User: How can a small protein grip a helical surface where a few nonpolar side chains lie among acidic and basic ones? My target is a DNA-binding GntR family transcriptional regulator from Plantibacter flavus, and the binder is a 67-residue minibinder.

Target: MPLPSGDRPAQRRSLRCEAMDRLKTAILDGTILPGEALNDQDMQEWLQVSRTPIREALNDLSRSGLVEMAAQRYTRVVCADPRRHPATMQALGATLLAVASVSVPELTAPHRDKLVTLAADVAEATTGVEASATTSARARFSAALLESCPNAELVTAFAEALDGLNYRVHIARVADPSAPVEDAEAFYDFSRALLKLDDPAALMSLARAYNLRTSLSA

Starting binder: DEMSMREAYELVKEINAEHPDFSFKEKAKILKERLAEEDLLVAAHALKDLNPGLTKDEAEELVMGGV

Here is the predicted structure of the unmutated complex.
Amino acid sequence: MPLPSGDRPAQRRSLRCEAMDRLKTAILDGTILPGEALNDQDMQEWLQVSRTPIREALNDLSRSGLVEMAAQRYTRVVCADPRRHPATMQALGATLLAVASVSVPELTAPHRDKLVTLAADVAEATTGVEASATTSARARFSAALLESCPNAELVTAFAEALDGLNYRVHIARVADPSAPVEDAEAFYDFSRALLKLDDPAALMSLARAYNLRTSLSA
Amino acid sequence: DEMSMREAYELVKEINAEHPDFSFKEKAKILKERLAEEDLLVAAHALKDLNPGLTKDEAEELVMGGV
């Protein structure tokens, strides 16, 4: 069955993607704050697009964990949630480990060197609260790990989830500087293991950084 | 026993703070004189990370010594 030659579905997906990207950028850089309401009229005016692609973009951001939608009540940027924070940390660690298990054995020398540095940056950042989610050590490490991943299916599956997880960890830390974070020594161990070309030790260290249970005796 | 990445970063930060005007070569010399050979790779990486303008290959050459 031939499809119509028009490009209206492709144009709509392009407007949806543009709206989603601009909203995501504004959320991640702090222009739109945690808990801030996302009013349809304000979004249409700001983004210069109609309601339909905005609603589609908001649904995408809800699936990635940046936006919260409660039917008939509100649409807003997610808030810090101390009750969920342990689960968010565990999901982040599990997701990073999944990506790393494919990326790390395939690292080029330049990508390996970058990850050595960025892992140490995560460890260094644990003693304070960083200003921006987009430039945080955690975000830069995640992005570099994804950039080095040779499996496009894995990148597609996890890239947006990592944005949401990193953001929610970041805002929990901003809201409460004592909130649990990565184990700094485990990230230093990951960095050293990568530098020493000990990929199995690096993966075990990453699991330990997020308190993920691993067993080598079984 | 072997130097951790944390220890390497702390040592290079100390060197940078105590000797802000030293060249890359002068800083690398301190590392080479103070550290065992098995720790030099880790120290070279920390030196590169904490001294803008220094590349990986340059840091390794200065710290580990090559022909």

Reply: It has to cover nonpolar surface while accommodating the charges around it. The starting design does this mainly with helices 1 and 3. All structures and outcomes here are computed, with no experiment behind them. Each mutant is compared with the incumbent, the best design so far, and residues numbered above 100 are the target's.

User: Suppose M3L were present. Would this be a poorer binder?

Reply: No, a better one is predicted, and it becomes the incumbent. Like Met3, Leu3 in the binder's opening loop makes a backbone hydrogen bond to target Arg192. Binder His45 also stops resting against Asp113, but these contacts don't explain the gain.

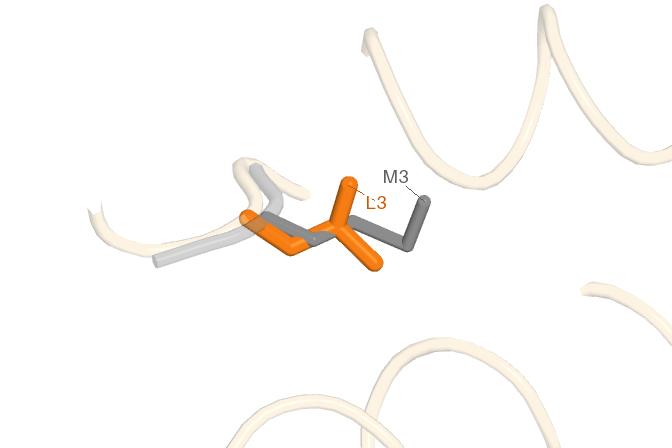
M3L, with the old side chain gray and the new one orange; target residues, blue in close-ups, are too distant to appear here. These views use one predicted model apiece and draw its polar contacts as dashes; the text follows the consensus of the predictions, so the two can differ.

User: Does E10Q/H45Q disrupt association with the target?

Reply: No, predicted association improves, and both swaps are kept. In helix 3, Gln45 retains the histidine's packing against target Val116 and Leu195 but loses its hydrogen bond to Thr117. Position 10 has no lasting contact either way, though glutamine may ease repulsion from target Glu124. Elsewhere in the binder, Tyr9 gains contact with Tyr188, Val42 shifts from Leu195 to Arg192, and Glu2 stops packing against Arg192. Neither swap can be credited alone.

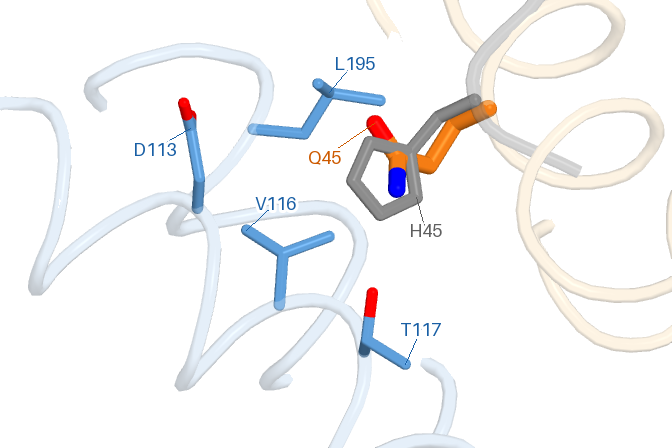
H45Q beside target Asp113, Val116, Thr117 and Leu195.

User: Can you tell me whether D1S/E37P damages the interface?

Reply: Yes, predicted binding suffers greatly, and no reliable complex emerges. Neither binder Asp1 nor Glu37 consistently touches the target, so lost contacts offer no explanation.

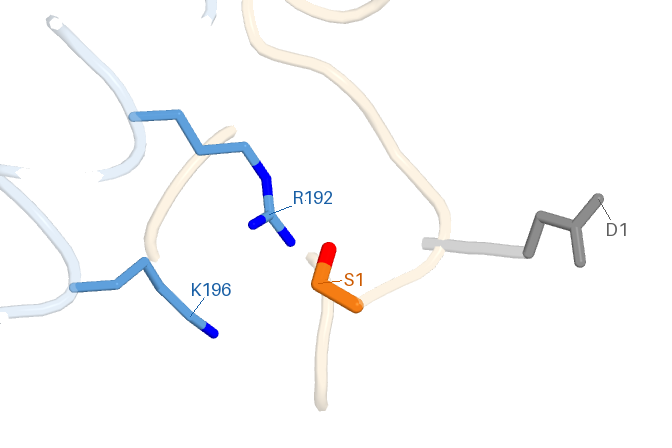
D1S overlaid on the incumbent's pose, with target Arg192 and Lys196.

User: Would K13R/E38D make a poorer binder?

Reply: Yes, a poorer one is expected. In helix 1, Arg13 keeps the lysine's salt bridge to target Glu124, while in helix 3, Asp38 only grazes Lys196, as the glutamate does. Binder Tyr9 loses its packing against Tyr188. Both charges are conserved, so side-chain shape may be what matters.

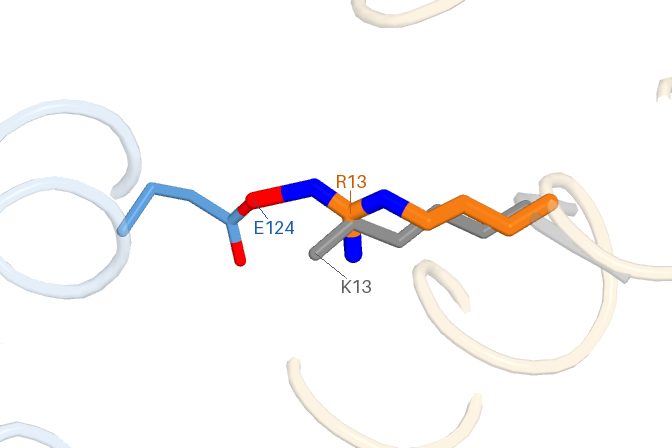
K13R beside target Glu124.

User: Does L3P/K13V disrupt association?

Reply: Yes, severely, in the prediction, which cannot place the binder with confidence. Valine cannot replace Lys13's salt bridge to target Glu124. Proline constrains the backbone and lacks an amide hydrogen, which might upset the hydrogen bond from position 3 to Arg192. Either could be responsible.

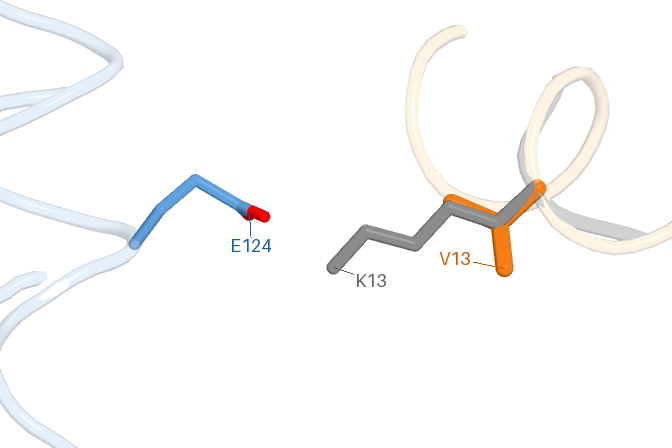
K13V overlaid on the incumbent's pose, with target Glu124.

User: Could you say whether E37P alone damages the interface?

Reply: No, predicted binding holds about level, and the incumbent stays. Neither glutamate nor proline at this helix 3 position has a steady target partner. The loss with D1S/E37P therefore probably comes from D1S or from the combination.

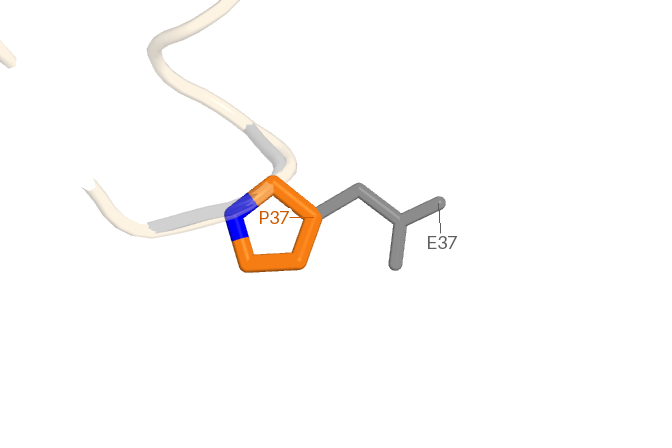
E37P, with no target residue near enough to draw.

User: Suppose M5R/K48A were present. Would binding be poorer?

Reply: Yes, far poorer by prediction, with no dependable binding mode. Binder Met5 nestles against target Tyr188, Ser191 and Arg192, so arginine would bring a positive charge into a packed spot beside another one. Alanine also removes Lys48's means of hydrogen bonding to target Thr117. The two effects can't be separated.

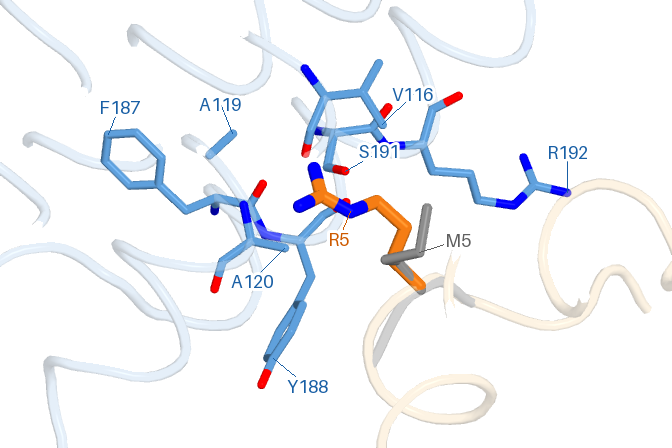
M5R overlaid on the incumbent's pose, with target residues including Tyr188, Ser191 and Arg192.

User: Does Y9V disrupt the binder's association?

Reply: Yes, modelled association is badly disrupted, and the binder's placement becomes uncertain. Tyr9 extends from helix 1 to target Ala120, Glu124 and Tyr188. Valine is probably too short to span them, and its branched shape is less suited to a helix.

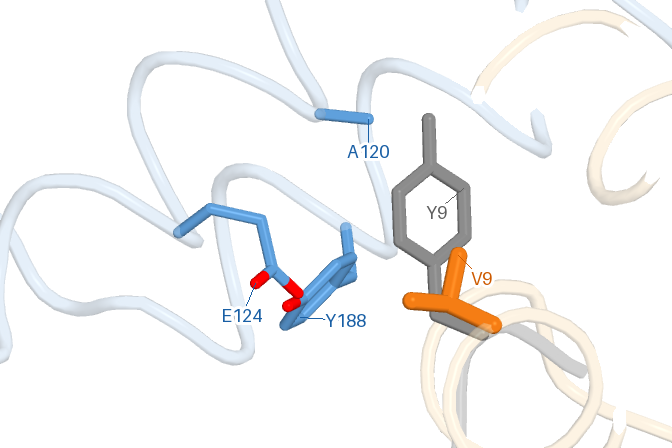
Y9V beside target Ala120, Glu124 and Tyr188.

User: Would you be able to tell me whether A36P/P52K damages the interface?

Reply: No, it is predicted to benefit binding, and this mutant becomes the incumbent. Both positions lie in binder loops, without persistent target contacts before or after. An effect on loop shape is possible, but the contacts don't reveal the cause.

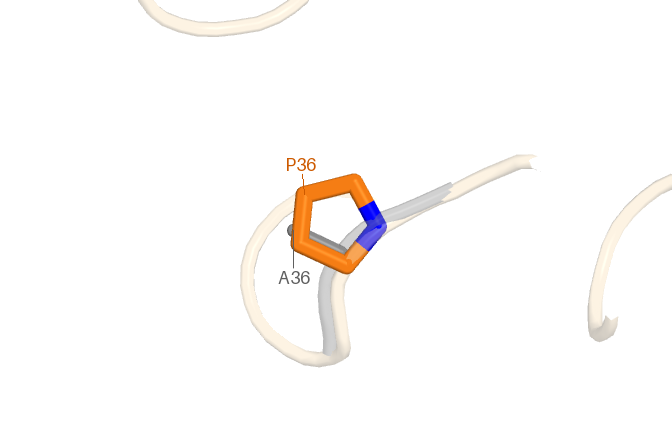
A36P, with no target residue near enough to draw.

User: With E2D/L3V, would this be a poorer binder?

Reply: Yes, a much poorer one is predicted, with no convincing complex. Both loop residues hold target Arg192, Glu2 by a salt bridge and Leu3 by a backbone hydrogen bond. Aspartate's shorter reach or valine's branching next to the backbone might spoil that arrangement.

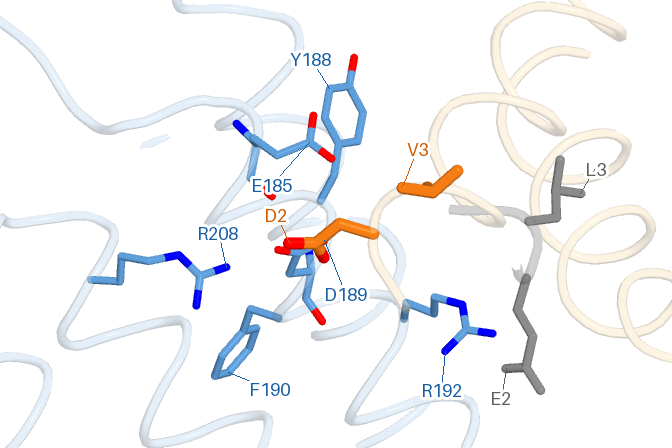
E2D/L3V overlaid on the incumbent's pose, with target residues including Tyr188, Asp189 and Arg192.

User: Does L41M/Q45Y disrupt association?

Reply: Yes, computed association is far worse. Met41 keeps the leucine's contact with target Leu195 and adds Lys196. Tyr45 still lies against Val116 and Leu195 but hydrogen bonds to Asp113, whereas Gln45 in the current incumbent bonds to Thr117. Binder Asp49 also comes near target Asp121. That repulsion and the changed hydrogen bond may outweigh the added packing.

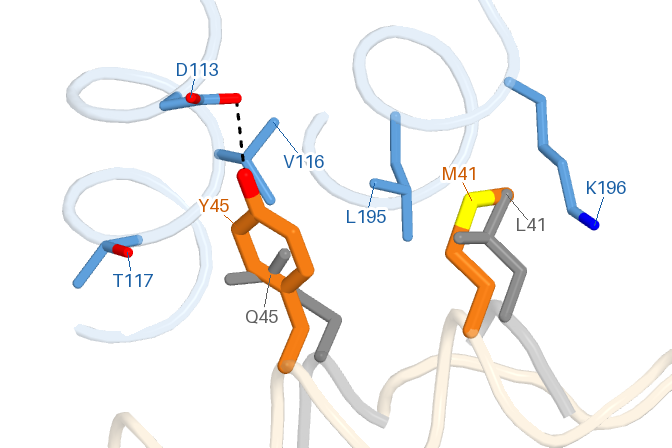
L41M/Q45Y beside target Asp113, Val116, Thr117, Leu195 and Lys196.

User: Can you tell whether K48F/K56L damages the interface?

Reply: Yes, binding is expected to suffer heavily, and the binder has no clear placement. Lys48 hydrogen bonds to target Thr117, while Lys56 in helix 4 lies against Asp113 and forms a salt bridge with it. Nonpolar replacements can supply neither polar bond, which plausibly explains the loss.

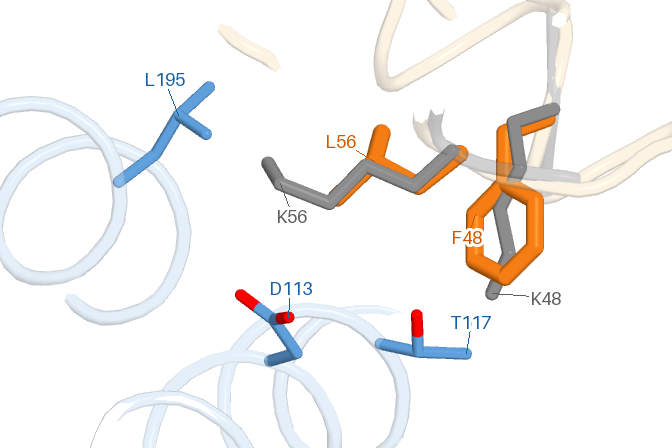
K48F/K56L overlaid on the incumbent's pose, with target Asp113, Thr117 and Leu195.

User: Suppose R6E were present. Would the binder be poorer?

Reply: Yes, far poorer in the prediction, with no trustworthy complex. Arg6 in helix 1 rests against target Glu185 and Tyr188 and pairs with Glu185's charge. A glutamate there would probably repel that partner.

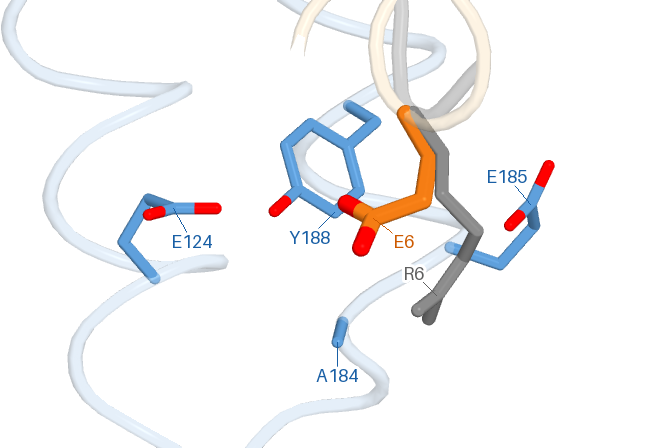
R6E overlaid on the incumbent's pose, with target Glu124, Ala184, Glu185 and Tyr188.

User: Does R6Y/K56R disrupt association?

Reply: Yes, predicted association falls sharply, leaving the binding mode unresolved. Tyrosine puts a bulky neutral ring where Arg6 meets target Glu185. Arginine at 56 retains the charge that Lys56 offers Asp113, so position 6 is the likelier cause, though this pair doesn't isolate it.

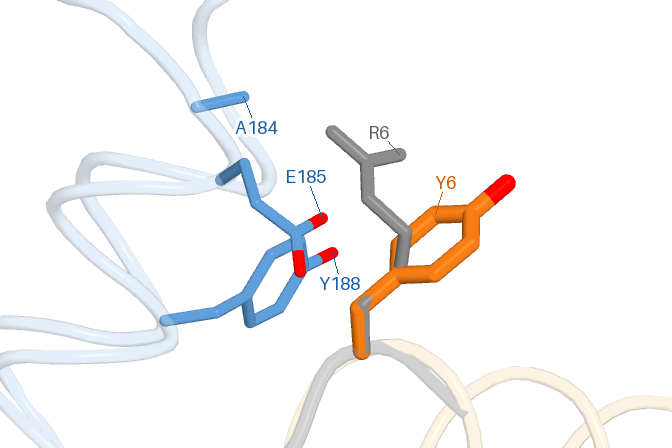
R6Y overlaid on the incumbent's pose, with target Ala184, Glu185 and Tyr188.

User: Could you tell me whether E2V/R6L harms the interface?

Reply: Yes, modelled binding suffers greatly, and no reliable arrangement is found. The swaps remove the charges that pair binder Glu2 with target Arg192 and binder Arg6 with Glu185. Nonpolar side chains presumably serve these charged partners poorly.

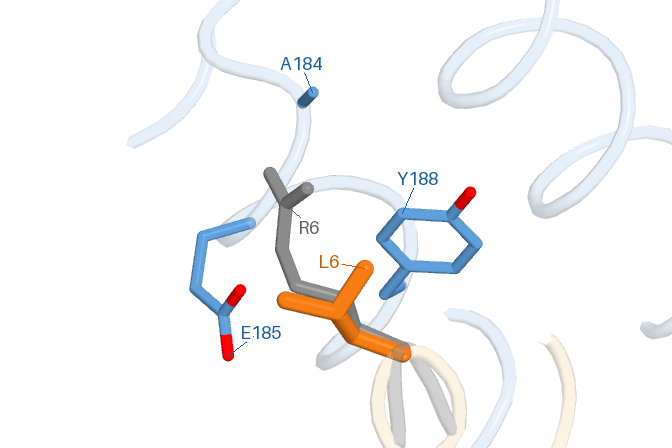
R6L overlaid on the incumbent's pose, with target Ala184, Glu185 and Tyr188.

User: Would a binder carrying S4R/Q45M be poorer?

Reply: Yes, it is predicted to be much poorer, with an uncertain placement. Ser4 in the opening loop only brushes target Glu185 and Arg192, and arginine might crowd them or repel the latter. Methionine could mimic Gln45's packing against Val116 and Leu195, but not its hydrogen bond to Thr117. Either swap may contribute.

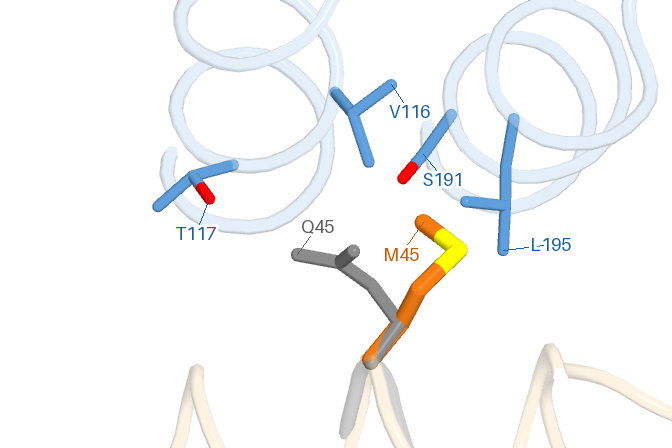
Q45M overlaid on the incumbent's pose, with target Val116, Thr117, Ser191 and Leu195.

User: Does R6K disrupt association?

Reply: No, predicted association is about the same, and the incumbent stays. Lys6 still lies against target Glu185 and Tyr188, although the arginine's salt bridge is gone. This suggests that a long, positive side chain matters more here than that particular bridge.

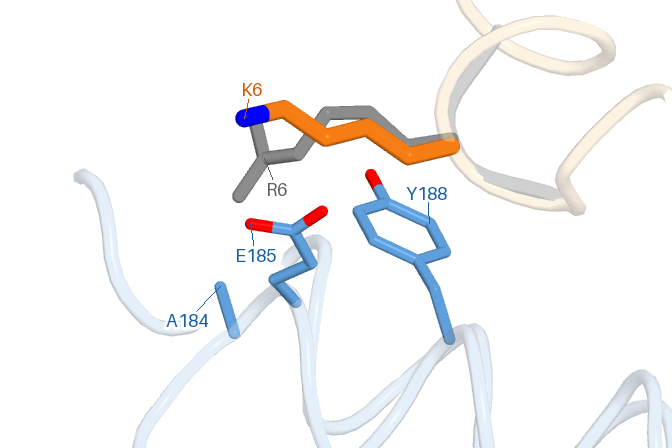
R6K beside target Ala184, Glu185 and Tyr188.

User: Can you say whether R6L/L41Q damages the interface?

Reply: Yes, a large loss of binding is predicted, without a credible complex. Leucine removes Arg6's positive charge beside target Glu185, while glutamine puts a polar amide where binder Leu41 meets Leu195. Both are plausible mismatches, and their shares are unknown.

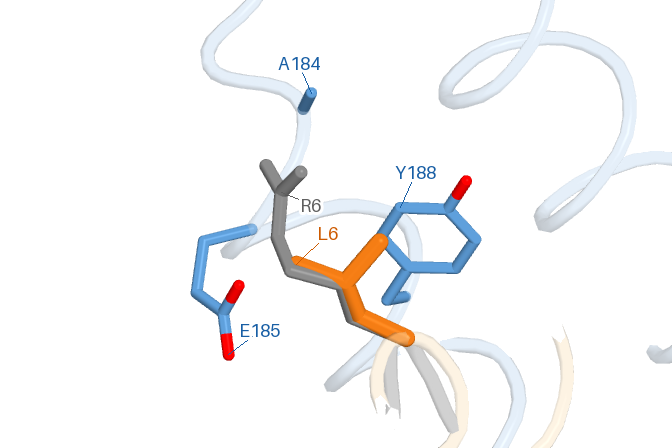
R6L overlaid on the incumbent's pose, with target Ala184, Glu185 and Tyr188.

User: Which design is best overall?

Reply: The one carrying M3L/E10Q/A36P/H45Q/P52K. It is predicted to bind far better than the start, with a confidently modelled interface.

Final binder: DELSMREAYQLVKEINAEHPDFSFKEKAKILKERLPEEDLLVAAQALKDLNKGLTKDEAEELVMGGV

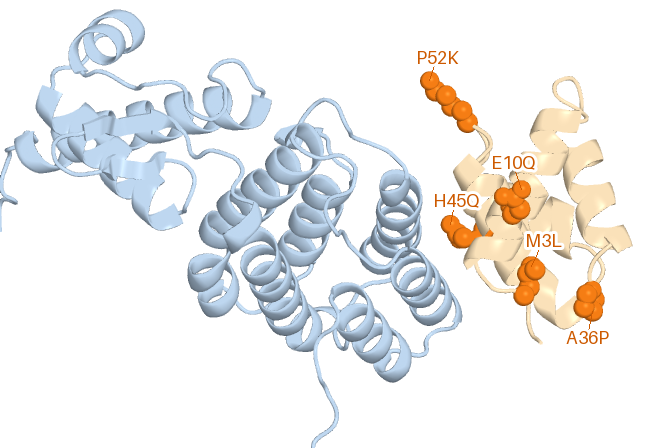
The final complex, with the target pale blue, the binder pale orange and side chains that differ from the start as orange spheres.

User: What does this target want from a binder?

Reply: The predictions favor a packed center bordered by complementary charges. On binder helix 1, that means nonpolar Met5 and aromatic Tyr9 against target Tyr188, arginine or lysine at 6 beside Glu185, and Lys13 facing Glu124. In the opening loop, Glu2 and the backbone at Leu3 hold target Arg192.

On helix 3, they favor nonpolar Leu41 and Val42 against target Leu195 and Arg192 respectively, with polar Gln45, Lys48 and Asp49 hydrogen bonding to Thr117. Lys56 in helix 4 supplies a positive partner for Asp113.

The clearest things to avoid, from single swaps, are a negative charge at 6 and shrinking Tyr9 to valine. Paired swaps argue less directly against charging position 5, replacing Gln45 with tyrosine or methionine, making the polar contacts nonpolar, or further altering the first four residues. Positions away from the interface also deserve attention, since swaps there can move predicted binding in either direction.